Minibinder variants against Acidovorax RP29_08715

The target is UPF0250 protein RP29_08715 from Acidovorax.

Target sequence: MTSSVPPSSNGLDDTTPDPRKDSLIEYPCLFPVKVMGLKTDDFFLQMAALAQRHDPFLDPASIAQRDSSSGKYISLTITITATSREHLDNFYRALTSHPLVKYAL

Starting binder sequence: DKGYWKRFQMLVQKLHMLTTIKAIMKAHKKLKKNLQKLIKEFEDDDIPDVELEPGFTRTMMLDIFYQALDDIEEEIAEFFAQ

A model of the two together, with the target as the first chain:
Amino acid sequence: MTSSVPPSSNGLDDTTPDPRKDSLIEYPCLFPVKVMGLKTDDFFLQMAALAQRHDPFLDPASIAQRDSSSGKYISLTITITATSREHLDNFYRALTSHPLVKYAL
Amino acid sequence: DKGYWKRFQMLVQKLHMLTTIKAIMKAHKKLKKNLQKLIKEFEDDDIPDVELEPGFTRTMMLDIFYQALDDIEEEIAEFFAQ
């Protein structure tokens, strides 16, 4: 078996091992980022606004939400259209530097 | 004072510099393993539920750490579904 990756359309390129599994991230791409903080309306609104500054076509309704087991915290899954590594790095830097963010993955 | 919050922050900051899908998947699995070890060590440390970091009690930090573990597991599942 060739290199393992999640179930997908593997090995559809020409003669090489599945280059999608070992290749650089190709841009543009949809990139899901998880960000977590206290469960407040302010947290959601500020994360949506920050995400829209980095991806103006992002629909805030597309942001998935998952409460912590205590209900005190919330994780948001923000899927942006990343256009370059620099774009994605800038988005991560903005998230991780935001005072309301406990972590970003 | 074993710096659990700082160790957590350092673990979760690793993912954004990766350049290949294979490296991202490997890093998620390694992060899951390392976070599980951190949680185990923290739970085994018999310390009272007092403020360990500014604004964080032991209970609050564990809630955050388990939420991060759940988020990592969901990302692994999403990558394997691709």

All structures and binding changes described here are computed predictions, and none has been checked by experiment.

V12F/I24V/A68W is predicted to bind more weakly than the starting design, which stays in place. Binder Ala68, on helix 3, sits against target Tyr103, whereas Trp68 spreads across target Lys34, Met36, Ser75 and nearby strand residues. Binder position 12 loses target Leu105, and position 24 trades target Ile25 for Leu30. The binder docks differently, possibly to make room for the larger rings.

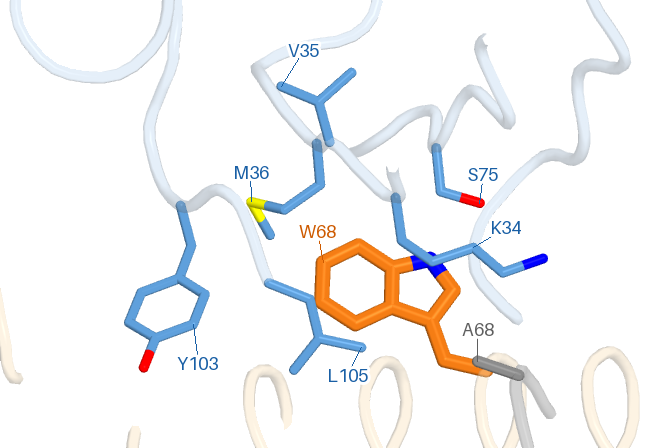
A68W with the old binder laid onto the new pose, showing the old side chain in gray, the new one in orange and target residues including Lys34, Met36 and Tyr103 in blue. The close-ups each come from a single predicted structure, whose polar contacts are dashed; the description keeps to bonds found in a majority of the models.

Computed binding goes up with M60D/F80E, making it the best design so far. On helix 3, binder Met60 only grazes target Lys72 and Tyr73, while Asp60 rests against both and forms a salt bridge with the lysine. Binder position 80 has no lasting target contact before or after, so the charge pair is the likelier cause, though it is not tested alone.

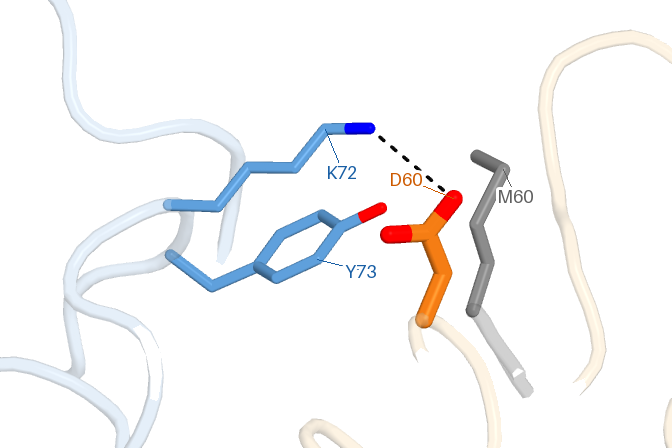
M60D beside target Lys72 and Tyr73.

The H16I/D71Y mutant is predicted to bind worse and is dropped. In the binder's first loop, Ile16 keeps target Tyr92 but lacks the hydrogen bond from His16 to the backbone of target Ala104. On helix 3, Tyr71 gives up the hydrogen bonds from Asp71 to target Ser75 and Tyr103. New nonpolar contacts apparently do not repay these polar losses.

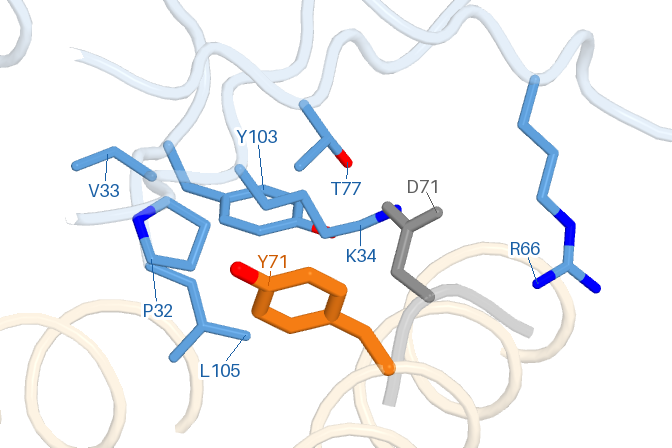
D71Y among target residues including Lys34, Tyr103 and Leu105.

T19N is predicted to bind more tightly and is carried forward. Binder Thr19, in the first loop, simply leans on target Arg85. Asn19 hydrogen bonds to that arginine, touches target Leu24 and pairs backbone to backbone with target Ile25. Its amide seems well suited to engaging the arginine while the two loops lie side by side.

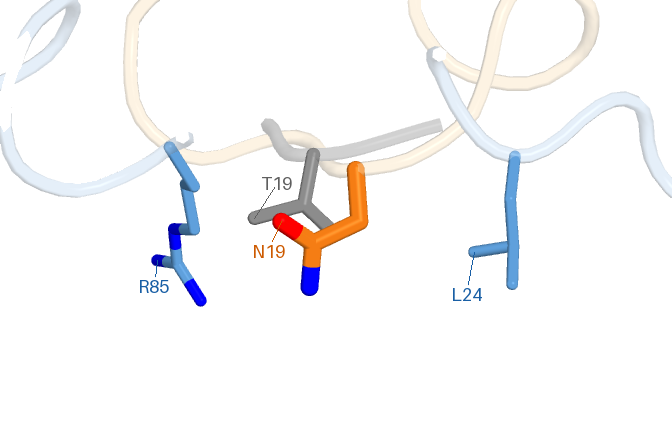
T19N with target Leu24 and Arg85, the old binder laid onto the new pose.

With W5R, computed binding goes down sharply, so Trp5 stays. This helix 1 tryptophan lies against target Lys102, and an arginine there puts a positive charge beside the lysine's own. Repulsion in place of ring packing probably explains the drop. The binder's Thr20 and Lys22 also lose contacts with target Asp22.

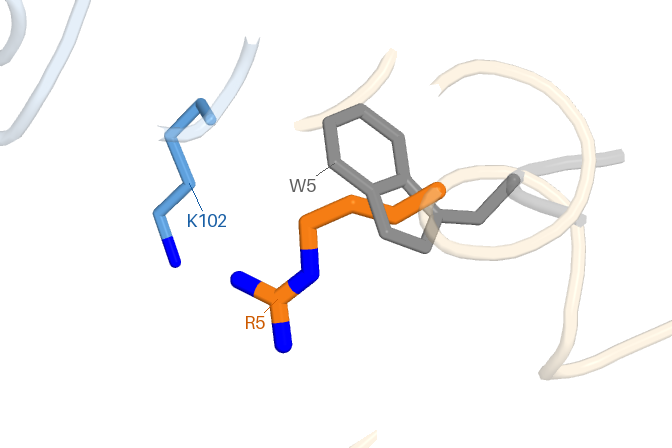
W5R next to target Lys102.

M17E/T20Y/K33N is predicted to bind far worse and is set aside. Beforehand, binder Thr20 nestles against the target's Asp22, Ser23 and Leu24, binder Met17 skims target Arg85, and binder Lys33 has no stable partner on the target. The mutant cannot be placed reliably, so there are no new contacts to explain the result.

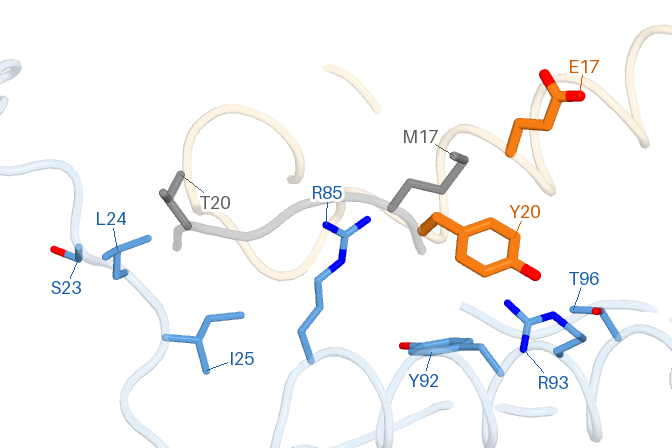
T20Y and M17E laid onto the earlier design's pose, near target Ser23, Leu24 and Arg85.

T20Y/Q67R is predicted to bind much more weakly and is not kept. Binder Gln67, on helix 3, normally hydrogen bonds to the backbone of target Arg66 and touches target Ser68 and Ser75. Again no trustworthy complex emerges. Tyr20 is common to this mutant and the previous one, which suggests that a bulky ring fits poorly there, but the accompanying substitutions may also matter.

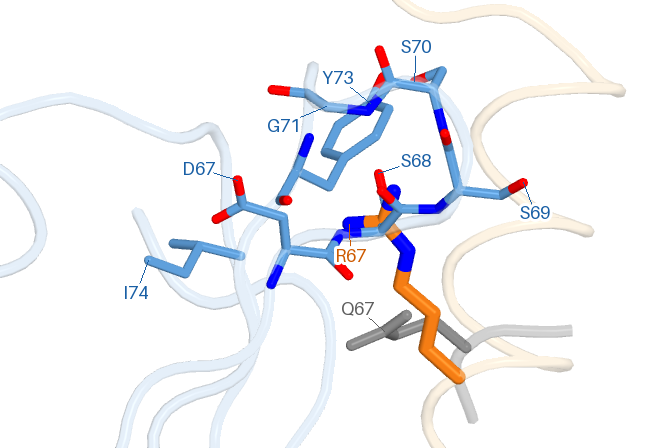
Q67R laid onto the earlier design's pose, near target Asp67, Ser68 and Tyr73.

Computed binding goes down with E75P, leaving the best design so far unchanged. Binder Glu75 contacts target Lys34 and Leu105 and hydrogen bonds to the lysine's backbone, whereas Pro75 hardly reaches Lys34. Proline probably distorts helix 3, which would also explain why binder Glu74 loses its salt bridge to target Arg66.

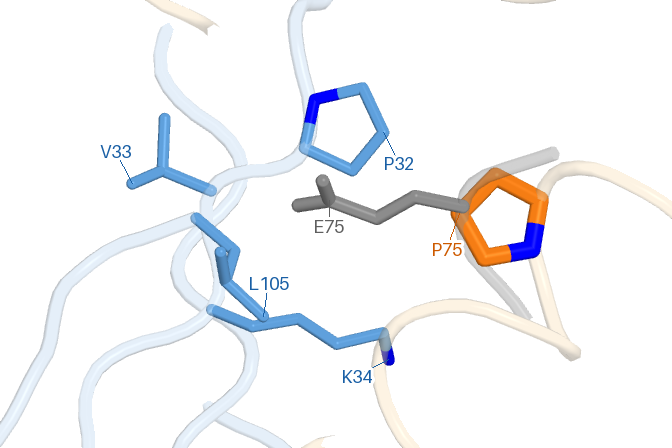
E75P with target Pro32, Val33, Lys34 and Leu105.

M25V/E75L is predicted to bind better and becomes the best design so far. Binder Leu75 forgoes the glutamate's hydrogen bond but keeps target Lys34 and Leu105 and adds Pro32. Together with the lysine's carbon chain, these residues offer a greasy patch that plausibly suits leucine. Binder position 25, on helix 2, holds no steady target contact either way, though an indirect contribution is possible.

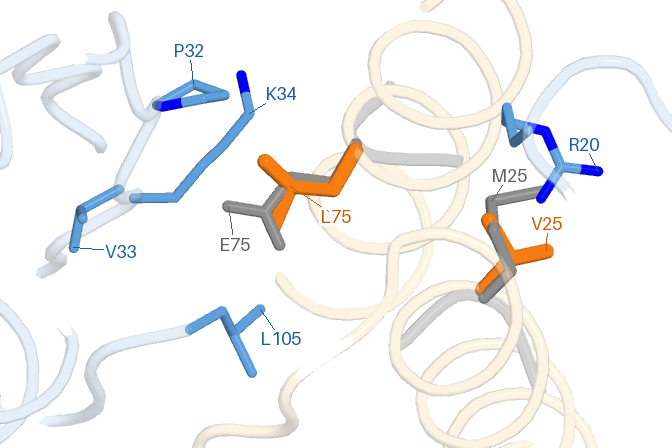
E75L and M25V with target Arg20, Pro32, Val33, Lys34 and Leu105.

For D63P/I64L, computed binding goes down steeply, and neither substitution is kept. Binder Asp63, on helix 3, hydrogen bonds along the target loop of Ser68, Ser69 and Ser70, while Pro63 merely brushes Ser69. Going from Ile64 to Leu64 in the binder exchanges target Tyr103 for Met36. The lost polar network is a likely cause, but helix strain and altered packing cannot be separated from it.

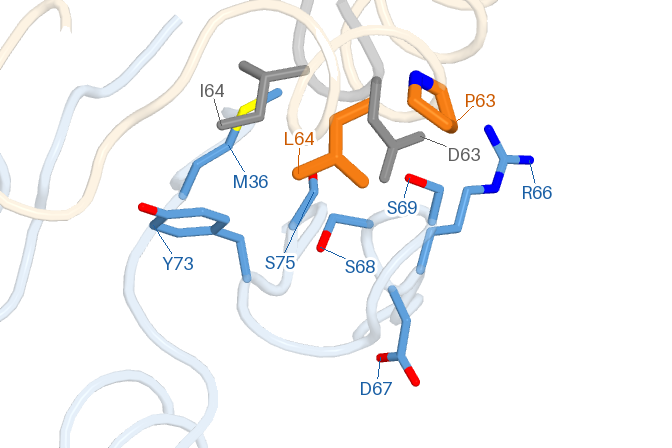
I64L and D63P near target Met36, Ser68, Ser69 and Tyr73, the old binder laid onto the new pose.

N19V/D60Y/Q82E is predicted to bind far more weakly and is discarded. Binder Val19 lacks the asparagine's hydrogen bonds to target Ile25 and Arg85, and binder Tyr60 leaves target Lys72 for Met36 and Ser68. At the binder's tail, position 82 loses a faint contact with target Leu30. The pose shifts, perhaps because separate polar anchors are released together.

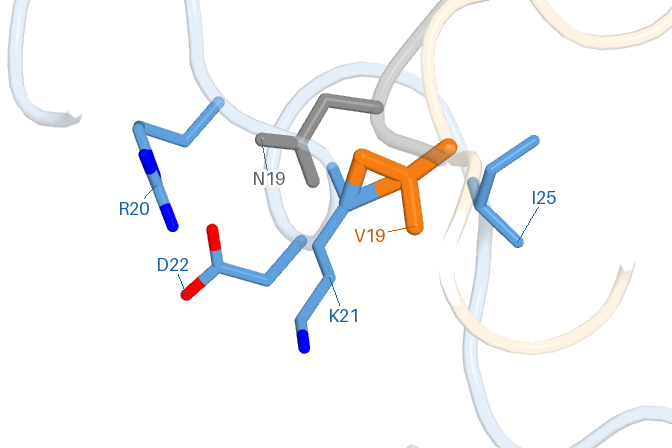
N19V with target Arg20, Lys21, Asp22 and Ile25, the old binder laid onto the new pose.

M17G/L31F/F56E is predicted to bind more tightly and takes over as the best design so far. In the loop before helix 3, binder Phe56 scarcely meets target Tyr73, but Glu56 hydrogen bonds to it and forms a salt bridge with target Lys102. Binder Phe31, on helix 2, settles against target Leu105, which Leu31 only grazes. Binder Gly17 sheds the methionine's packing, while the backbone of neighboring Leu18 takes over its hydrogen bond to target Arg85. Any of these substitutions could contribute to the gain.

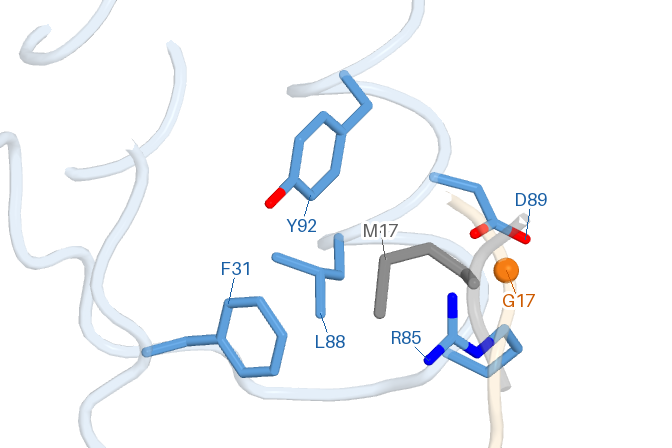
M17G with target Phe31, Arg85, Leu88, Asp89 and Tyr92.

Q67M leaves computed binding about the same, so Gln67 is retained. Binder Met67 still touches target Met36 and Ser75 and extends to others, including Ser68 and Tyr73, but its backbone no longer hydrogen bonds to target Tyr103. Wider packing and lost hydrogen bonding may roughly cancel.

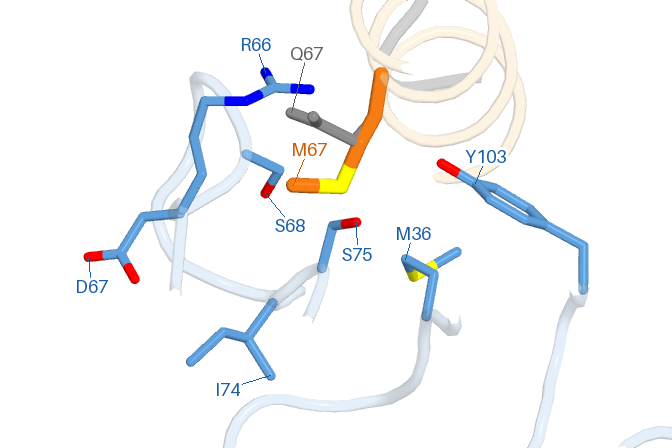
Q67M among target residues including Met36, Ser68, Ser75 and Tyr103.

The I64V/A68L mutant is predicted to bind worse and is passed over. The binder's smaller Val64 loses target Lys102. Its larger Leu68 keeps target Tyr103 and reaches target Leu105, but binder Leu15 and Phe31 both lose that leucine. Added bulk at position 68 may displace existing packing, in keeping with the earlier Trp68 mutant, although neither tests the position alone.

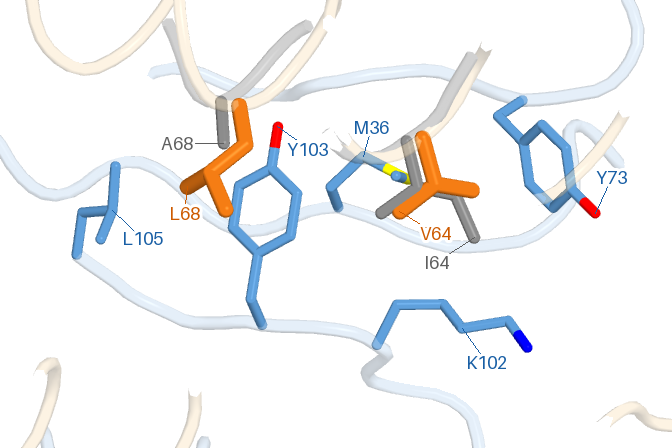
I64V and A68L with target Met36, Tyr73, Lys102, Tyr103 and Leu105.

With V12L/D60Y/Q82E, computed binding goes down, and the best design so far stands. Binder Tyr60 stays against target Lys72 and Tyr73 but cannot form the aspartate's salt bridge. On helix 1, position 12 moves from target Leu105 to Tyr103, and the binder's tail again loses target Leu30. The missing charge pair is a plausible part of the cost.

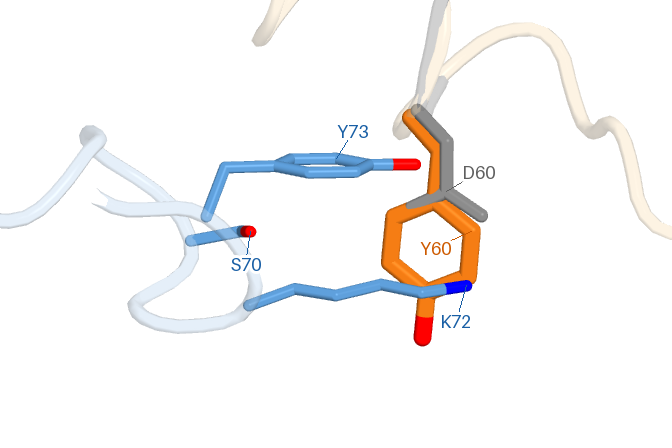
D60Y beside target Ser70, Lys72 and Tyr73.

D60L/L75E is predicted to bind more weakly and is not adopted. Binder Leu60 touches target Lys72 and Tyr73 without a salt bridge, and binder Glu75 regains its hydrogen bond to the backbone of target Lys34 but loses target Pro32. Both substitutions undo features of earlier gains, so the result fits a preference for Asp60 and Leu75 without showing which matters more.

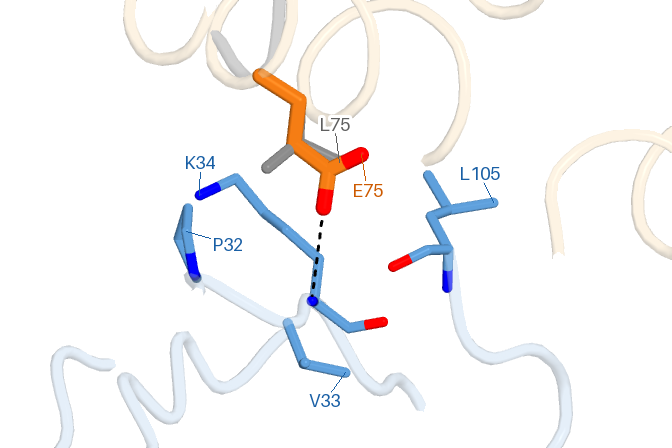
L75E with target Pro32, Val33, Lys34 and Leu105.

The best design overall carries M17G/T19N/M25V/L31F/F56E/M60D/E75L/F80E. It is predicted to bind far more tightly than the starting design, and its interface is modelled with confidence.

Final binder sequence: DKGYWKRFQMLVQKLHGLNTIKAIVKAHKKFKKNLQKLIKEFEDDDIPDVELEPGETRTDMLDIFYQALDDIEELIAEFEAQ

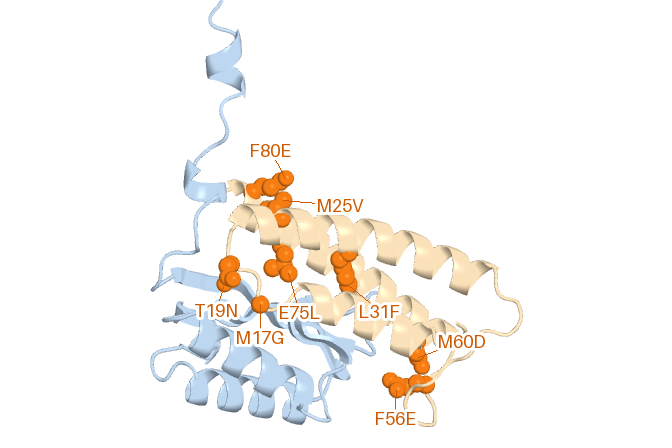
The whole final complex, with the target in pale blue, the binder in pale orange and side chains that differ from the start as orange spheres.

The predictions favor a binder that lays helix 3 across the target's strands with closely fitted nonpolar side chains. Binder Phe8, Ile64 and a small Ala68 cover target Tyr103, while binder Val12, Leu15, Phe31 and Leu75 gather around target Leu105. Binder Trp5 supplies a ring against target Lys102.

Around this core, the predictions favor acidic binder residues with specific target partners: Glu56 with Lys102, Asp60 with Lys72, Asp63 with the serine loop, Asp71 with Ser75 and Tyr103, and Glu74 with Lys34 and Arg66. The binder's first loop does best with a hydrogen-bonding Asn19 and a compact Thr20, and its position 67 accepts glutamine or methionine.

The predictions disfavor a positive charge beside target Lys102, proline in helix 3, extra bulk at binder positions 12, 20 and 68, and nonpolar or aromatic replacements for binder His16, Asn19, Asp60 and Asp71. Only positions 5, 19, 67 and 75 are tested by single substitutions, so the other preferences are inferred from combined mutants and modelled contacts.